The target was 2-C-methyl-D-erythritol 4-phosphate cytidylyltransferase from Mycoplasmatota.

Target sequence: MYSALIVAAGGGTRMHLSYNKIFCEIRGKAMLLYSVDAFRADPEFDEIVIVHAPNEATEVKKLLGDRDVRLVPGGASRQESVRNGLEAINNPIVFIHDAARPNLRQADLDKLKAHLTDAPALVLGVKSKDTLKTVENGVISGSVDREKTYSIQTPQVFPTERIRLAHALCAGAPIPYTDDTTVYTAGLGEPVTLVEGDYGNIKVTTMSDLVLLEDIL

Starting binder sequence: KVEKYLNRFINQHKEGILTDKQFATAIYLALGLLAEKFPDDKKVQKKYKKLKKEYKKVKKSDEKDIKKNLKKFLKASKEFYEEAKKAQ

Predicted complex (target, then binder):
Amino acid sequence: MYSALIVAAGGGTRMHLSYNKIFCEIRGKAMLLYSVDAFRADPEFDEIVIVHAPNEATEVKKLLGDRDVRLVPGGASRQESVRNGLEAINNPIVFIHDAARPNLRQADLDKLKAHLTDAPALVLGVKSKDTLKTVENGVISGSVDREKTYSIQTPQVFPTERIRLAHALCAGAPIPYTDDTTVYTAGLGEPVTLVEGDYGNIKVTTMSDLVLLEDIL
Amino acid sequence: KVEKYLNRFINQHKEGILTDKQFATAIYLALGLLAEKFPDDKKVQKKYKKLKKEYKKVKKSDEKDIKKNLKKFLKASKEFYEEAKKAQ
């Protein structure tokens, strides 16, 4: 049995909304609920924890209705929010997922599960379809080998006690890490295995992302 | 490698980065890695069970008891660590 930790504590957004984007509706259903229901539909997930912004507990509870989900208030950063949520996890393996990725498919979960026999820590990722460059002061400064370069998605999957230890080791980092693979490698020095993701598993960062999702959800 | 983690947590606690409870949690998690290496060693596992008891007391502590309970937990941590080193 697995645990899902859904990160919904929300930082800044390029969508310029007066409220957290996880409440935006796609096909009449709040973005958060797509992520929640993806895990609820999988019988191997018997524990779902949502980390929410501290001032949004009532709104999240109302949205969830009768869903059997536990709530944990987040912290000042994504890193702190995940650390808070990990305190509530009871299963040996946790899938950490961004609420802003509402198009998580069963096939993505199945691929991650299939790889757990081979490696303890996993992440979904996809190659860029475009040529990648580095830029300094508005001028191209170098090329990136796109055959070796992946855009990292969620879920990110870890042994629960090891990702907890990694977060403890990374406490007090001067700049908070933005994903858990970086916490894991910086804290423990242990590898995270890439699993080929799906291009449709997009993170909602702009209004055009919502428009796209209306067509594919 | 566990020793490196323990030293980092000691420094972070000394610098005020970790609260007493966060420090106990970090130490307990690091020592748990060491306990996993000796699953059949009765002396190591007995001391690990005592360590777990003392850890739980720290987690439940209020301001009045936290320093006393942390001291007991750290003593149990040292005893466990010494026993695990003998088992290597």
């Amino acid at each position: 049995m697995y645990s899902a930790l859904i990160v919904a504590a929300g930082g800044g957004t390029r969508m310029h909304l007066s409220y957290n984007k996880i409440f935006c509706e796609i096909r009449g259903k709040a973005m958060l609920l797509y992520s929640v229901d993806a895990f609820r539909a999988d019988p191997e997930f018997d524990e779902i924890v949502i980390v929410h912004a501290p001032n949004e507990a009532t709104e999240v509870k109302k949205l969830l209705g009768d869903r059997d989900v536990r709530l944990v208030p987040g912290g000042a950063s994504r890193q702190e929010s995940v650390r808070n949520g990990l305190e509530a996890i009871n299963n040996p393996i946790v899938f950490i997922h961004d609420a802003a990725r509402p198009n998580l498919r069963q096939a993505d979960l199945d691929k991650l599960k299939a790889h757990l026999t081979d490696a303890p820590a996993l992440v979904l990722g996809v190659k860029s379809k475009d040529t990648l460059k580095t830029v300094e002061n508005g001028v191209i400064s170098g090329s990136v080998d796109r055959e070796k370069t992946y855009s990292i998605q969620t879920p990110q999957v870890f042994p629960t006690e090891r990702i907890r230890l990694a977060h403890a080791l990374c406490a007090g980092a001067p700049i908070p890490y933005t994903d858990d693979t970086t916490v894991y490698t910086a804290g423990l020095g242990e590898p995270v295995t890439l699993v080929e993701g799906d291009y449709g598993n997009i993170k909602v960062t702009t209004m055009s992302d919502l428009v796209l999702l209306e067509d594919i959800l | 490698k566990v020793e490196k983690y323990l030293n980092r947590f000691i420094n972070q606690h000394k610098e005020g980065i970790l609260t007493d409870k966060q420090f106990a949690t970090a130490i307990y998690l690091a020592l748990g890695l060491l306990a996993e290496k000796f699953p059949d060693d009765k002396k190591v596992q007995k001391k690990y069970k005592k360590l777990k008891k003392e850890y739980k007391k720290v987690k439940k502590s209020d301001e009045k008891d936290i320093k006393k309970n942390l001291k007991k937990f750290l003593k149990a941590s040292k005893e466990f660590y010494e026993e695990a080193k003998k088992a290597q």

All structures and binding effects here were computed, and only experiments could confirm them.

E36W was predicted to destabilize the complex greatly relative to the starting design. E36, on the binder's second helix, lay near the like charge of target E161. The swap removed that charge, but the binder could no longer be placed reliably, perhaps because a bulky indole suited this charged patch poorly.

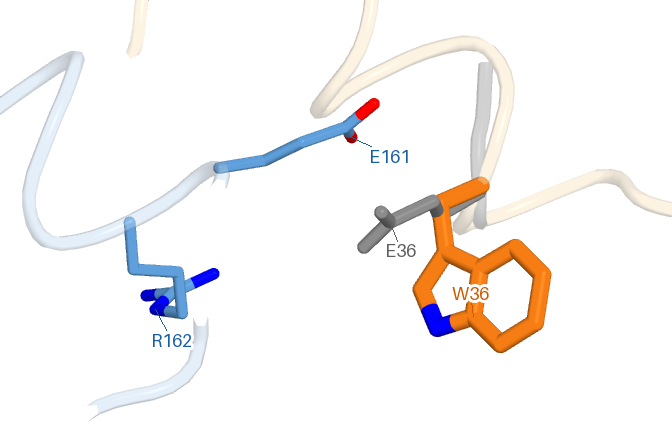
E36W overlaid on the earlier pose near target E161 and R162, with the old side chain gray, the new one orange and target residues blue. Each close-up shows one of several predicted models, with close polar atoms joined by dashes; the description keeps to bonds found in a majority of the models.

I17Q/L33D was predicted to be strongly destabilizing. Binder loop residue I17 had rested against target A171, and L33, on the second helix, against target L165. No dependable pose emerged. Both swaps put polar groups at nonpolar contacts, where shedding water would be costly, so either could have been responsible.

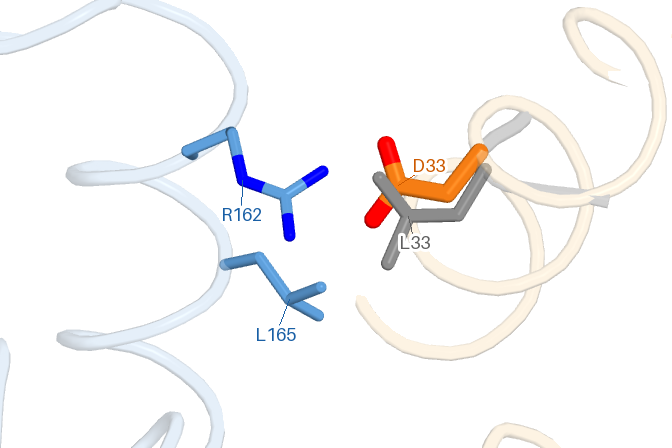
L33D overlaid on the earlier pose beside target R162 and L165.

Q12K was predicted to stabilize the complex and became the running best. Q12, on the binder's first helix, had hydrogen-bonded to the backbone of target A171. Lysine kept that bond and also lay against target L169, suggesting that its longer hydrocarbon stem added nonpolar contact while its tip served as a donor.

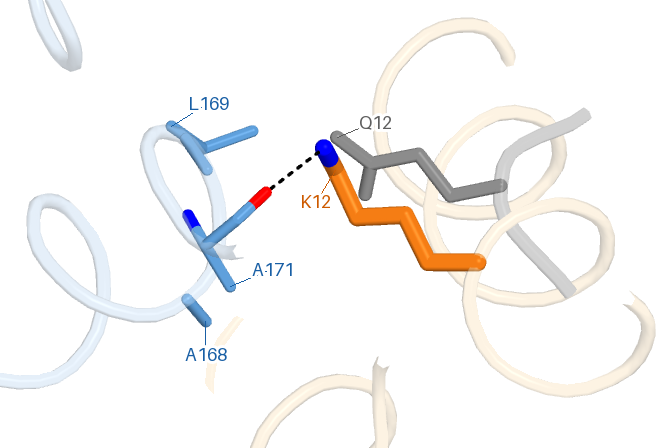
Q12K with target A168, L169 and A171.

Y5K/I17L/L29A greatly destabilized the modelled complex. In the running best, first-helix Y5 covered target L165 and L169, I17 met target A171, and second-helix L29 lay across target E161, R164 and L165. The variant's placement was uncertain. Losing the ring and shortening the leucine probably removed useful nonpolar surface, although no swap was isolated.

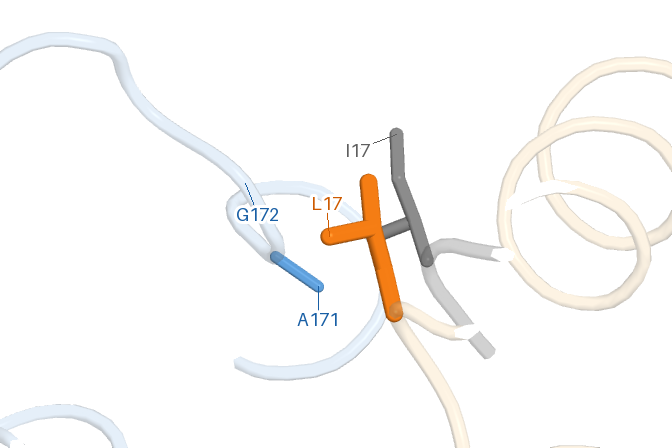
I17L beside target A171 and G172.

For R8K/K12I, the prediction was a more stable complex, and both swaps were carried forward. On the binder's first helix, K8 preserved the arginine's contact with target L169 and added a hydrogen bond to its backbone. I12 gave up the lysine's bond and only grazed target A168 and A171. Elsewhere, the binder's I17 backbone hydrogen-bonded to target R83, L18 settled against R83, and Q22 bonded to target N84. These gains may have outweighed the loss at position 12.

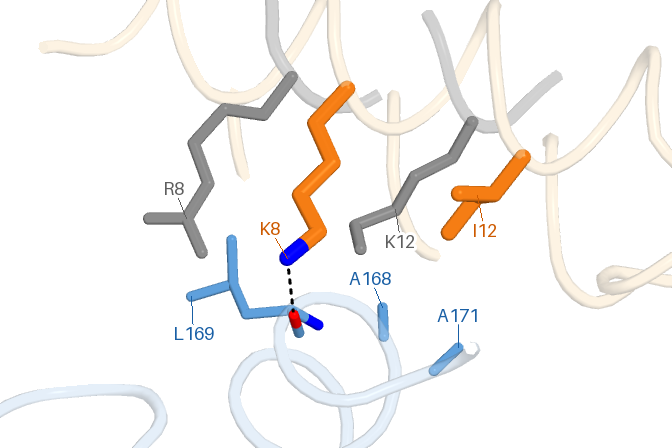
R8K and K12I with target A168, L169 and A171.

I17E/K21Q was predicted to destabilize the complex. Binder E17 retained the backbone bond to target R83 and the contact with A171, but lost the isoleucine's contact with G172. Second-helix position 21 only brushed target E87 before and after, and binder L18 gained contact with A171. A carboxylate may have suited the small nonpolar loop residues less well, or the lost positive charge near E87 may have mattered.

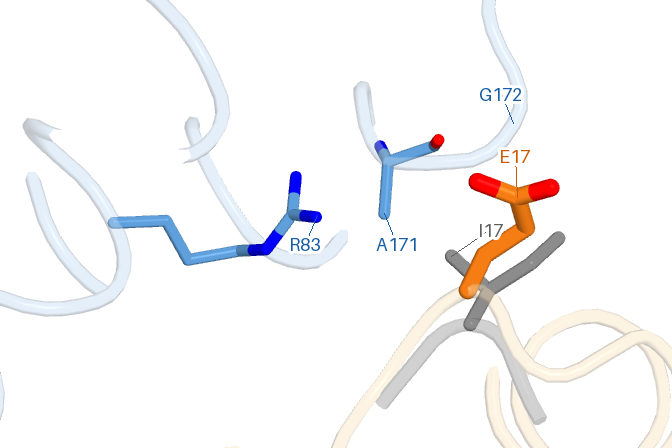
I17E with target R83, A171 and G172.

A large destabilization was predicted for F9M/T25V. The binder's first-helix F9 had nestled among target L165, A168 and L169, while second-helix T25 touched and hydrogen-bonded to target E87. Valine lacks the hydroxyl for that bond, and methionine is more flexible than a ring. With no reliable pose, their effects could not be separated.

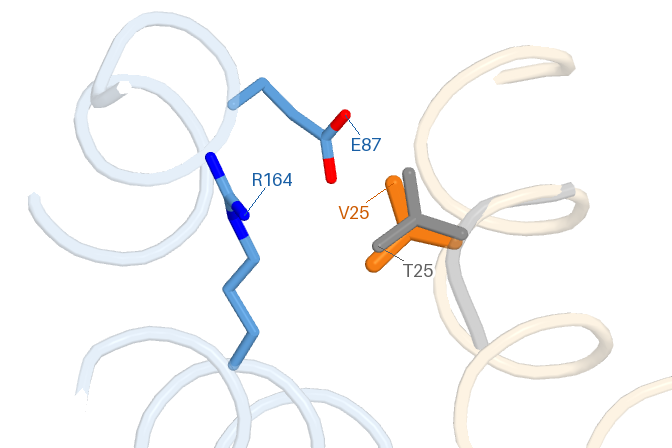
T25V overlaid on the earlier pose near target E87 and R164.

Y5W/A30E was also expected to destabilize the complex severely. Binder Y5 had lain against target L165 and L169, and second-helix A30 just reached L165. The binding arrangement became uncertain, possibly because the larger ring fitted badly or because glutamate brought a charge beside a leucine.

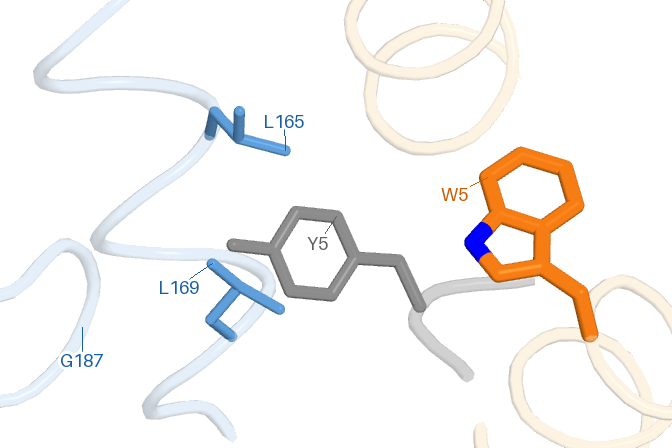
Y5W overlaid on the earlier pose with target L165, L169 and G187.

F9W alone was predicted to be highly destabilizing and left the binder without a trustworthy placement. Tryptophan is aromatic like phenylalanine but larger, so the space bounded by target L165, A168 and L169 probably could not accommodate it.

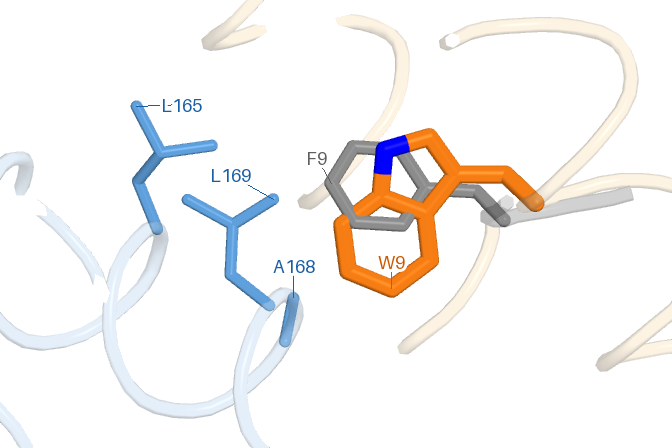
F9W overlaid on the earlier pose among target L165, A168 and L169.

K8V/L29M sharply destabilized the predicted complex. Valine could not supply the side-chain hydrogen bond from binder K8 to the backbone of target L169. Methionine stayed nonpolar but lacked the branched shape that L29 presented to target E161, R164 and L165. The pose was too uncertain to show which difference mattered.

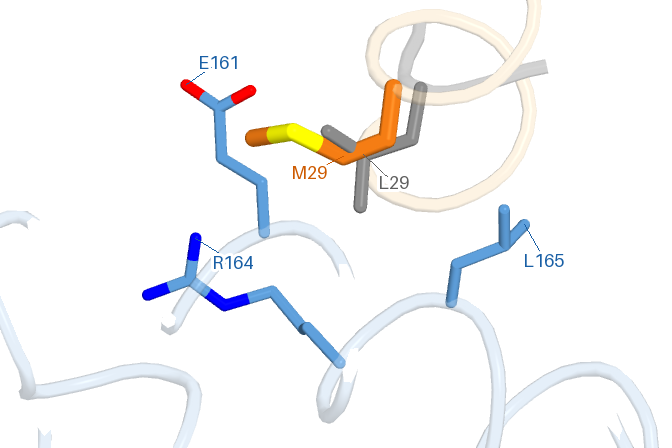
L29M with target E161, R164 and L165.

With K8V/F9M/A30V, the computed complex was again far less stable, and no pose was dependable. The variant removed the binder's lysine donor and phenyl ring beside target L169 and enlarged the alanine near L165. Both valines also branch next to the backbone, which helices tend to disfavor.

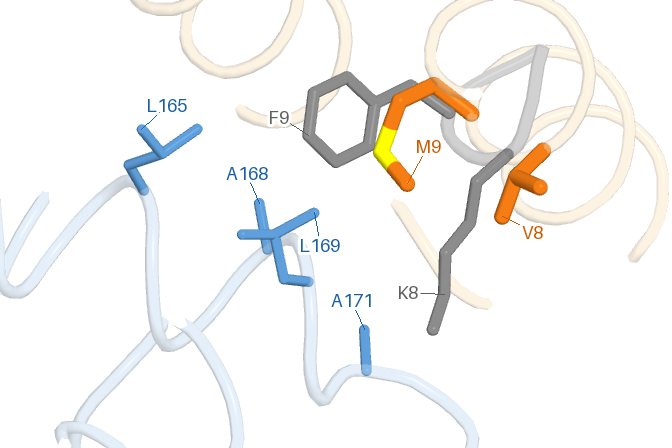
K8V and F9M overlaid on the earlier pose with target L165, A168, L169 and A171.

Y5N/K8R/T25R was predicted to destabilize the complex heavily. Asparagine offered little to replace the binder's Y5 ring against target L165 and L169, and arginine replaced the lysine bonded to the L169 backbone. R25 might in principle have paired with target E87, as the threonine's partner was acidic, but no reliable pose supported this.

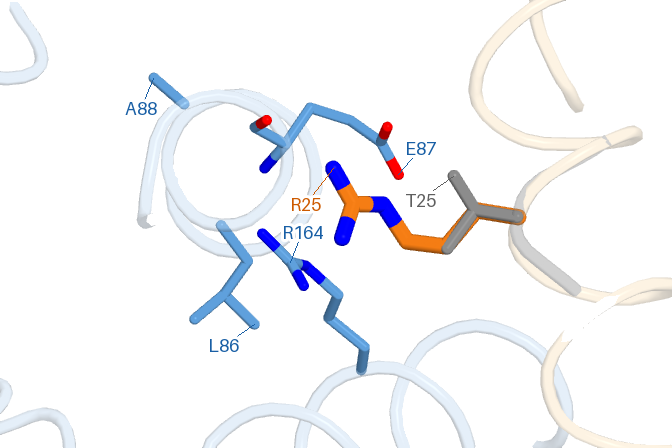
T25R overlaid on the earlier pose near target L86, E87, A88 and R164.

F9L/I12K/Y55E was predicted to stabilize the complex and became the running best. Binder L9 kept the contacts with target A168 and L169 but no longer reached L165. K12 lay along L169 and hydrogen-bonded to the backbones of L169 and A171, where isoleucine had made only glancing contact. Position 55, on the third helix, had no persistent target contact in either form.

Binder Y5 also gained contact with target L188 and a bond to its backbone, and A30 closed against L165. Meanwhile, the K8 bond to L169 and the I17 and L18 contacts with target R83 were lost. The smaller leucine may have let the helices reseat, but no single swap could be credited.

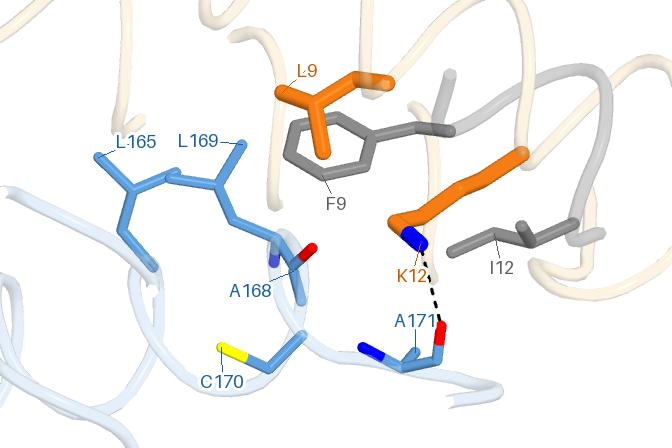
F9L and I12K with target L165, A168, L169, C170 and A171.

A26L/A30V/E36A, all on the binder's second helix, was predicted to cause a large loss of stability. A26 had skimmed target L165 and A168, A30 sat against L165, and E36 by then formed a salt bridge with target R162. The variant could not be positioned reliably, plausibly through crowding at the alanine sites, loss of the charge pair, or both.

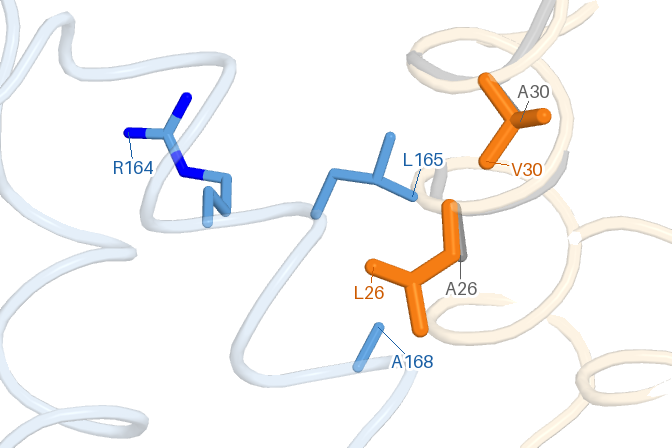
A26L and A30V overlaid on the earlier pose with target R164, L165 and A168.

Y5V/L33Y destabilized the modelled complex markedly. Binder V5 still touched target L169 but lost the tyrosine's contact and backbone bond with L188. Y33 kept the leucine's contacts with target R162 and L165 and added a hydrogen bond to E190. Binder L18 also gained contact with target A168, and Q22 a bond to E87. These additions evidently did not compensate, suggesting that the reach of Y5 mattered, though Y33 may have carried its own cost.

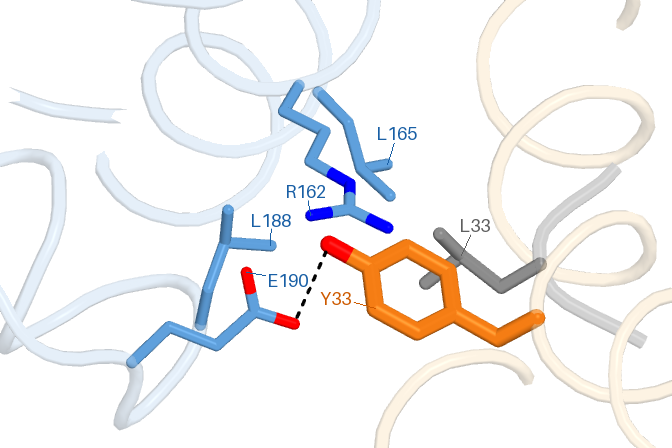
L33Y with target R162, L165, L188 and E190.

Y5K/L29A was predicted to leave the complex much less stable. Binder K5 hydrogen-bonded to the backbone of target G187 but gave up the tyrosine's interactions with L169 and L188. A29 touched target L165 and L169 but no longer reached E161 or R164. The new contacts apparently could not replace the surface covered by the ring and the leucine.

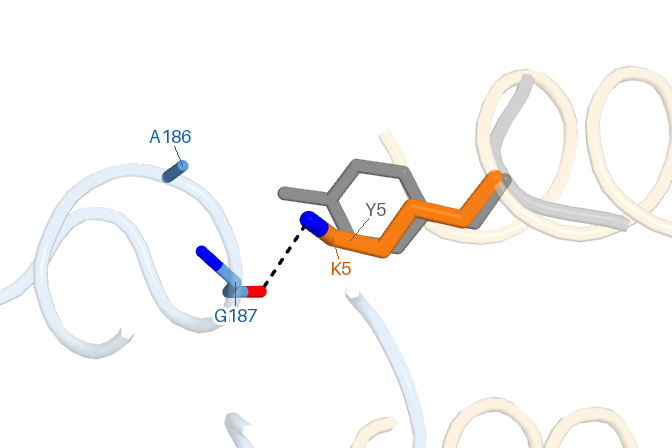
Y5K near target A186 and G187, with the old binder overlaid on the new pose.

For A26L/E36A, strong destabilization was predicted, again without a credible pose, so A30V was not required for the earlier loss. Leucine may have crowded target L165 and A168, while alanine at binder position 36 could not pair with target R162. Their contributions remained unresolved.

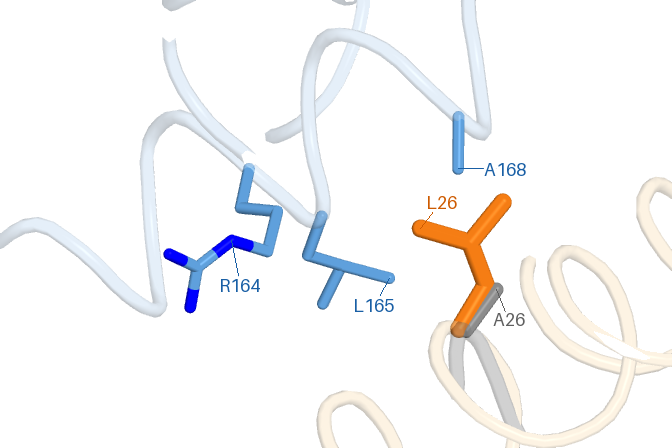
A26L overlaid on the earlier pose with target R164, L165 and A168.

The best design overall came from the F9L/I12K/Y55E variant and differed from the start by R8K/F9L/Q12K/Y55E. Its interface was modelled with confidence, and its complex was predicted to be far more stable than the starting one.

Final binder sequence: KVEKYLNKLINKHKEGILTDKQFATAIYLALGLLAEKFPDDKKVQKKYKKLKKEEKKVKKSDEKDIKKNLKKFLKASKEFYEEAKKAQ

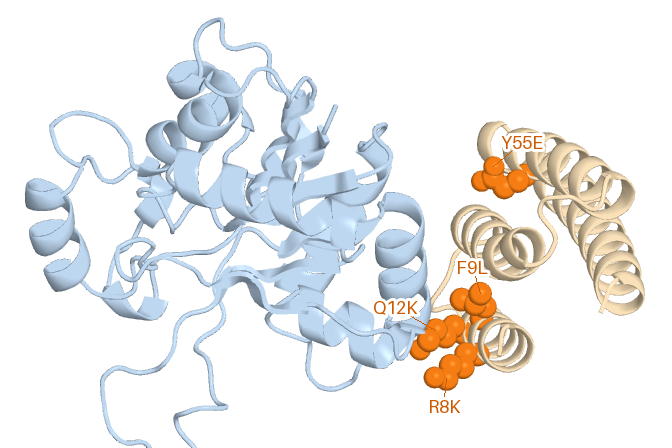
The whole final complex, with the target pale blue, the binder pale orange and the side chains that differ from the start as orange spheres.

The predictions favored a binder that covered target L165, A168 and L169 with closely fitted nonpolar groups and hydrogen-bonded to the nearby backbone. On the binder's first helix, this meant tyrosine at 5 to reach L169 and L188, leucine or phenylalanine at 9, and lysines at 8 and 12 lying along L169, with K12 bonding to the L169 and A171 backbones. In the loop, isoleucine at 17 suited target A171 and G172. The second helix contributed Q22 bonding to target R83, leucines at 29 and 33 and a small alanine at 30 around L165, and glutamate at 36 paired with R162.

The predictions disfavored tryptophan at 9 or 36, each tested alone. With less certainty, because the swaps came in groups, they also argued against replacing Y5, T25 or L29, enlarging A26 or A30, removing the charge at 36, and placing acidic side chains at 17, 30 or 33.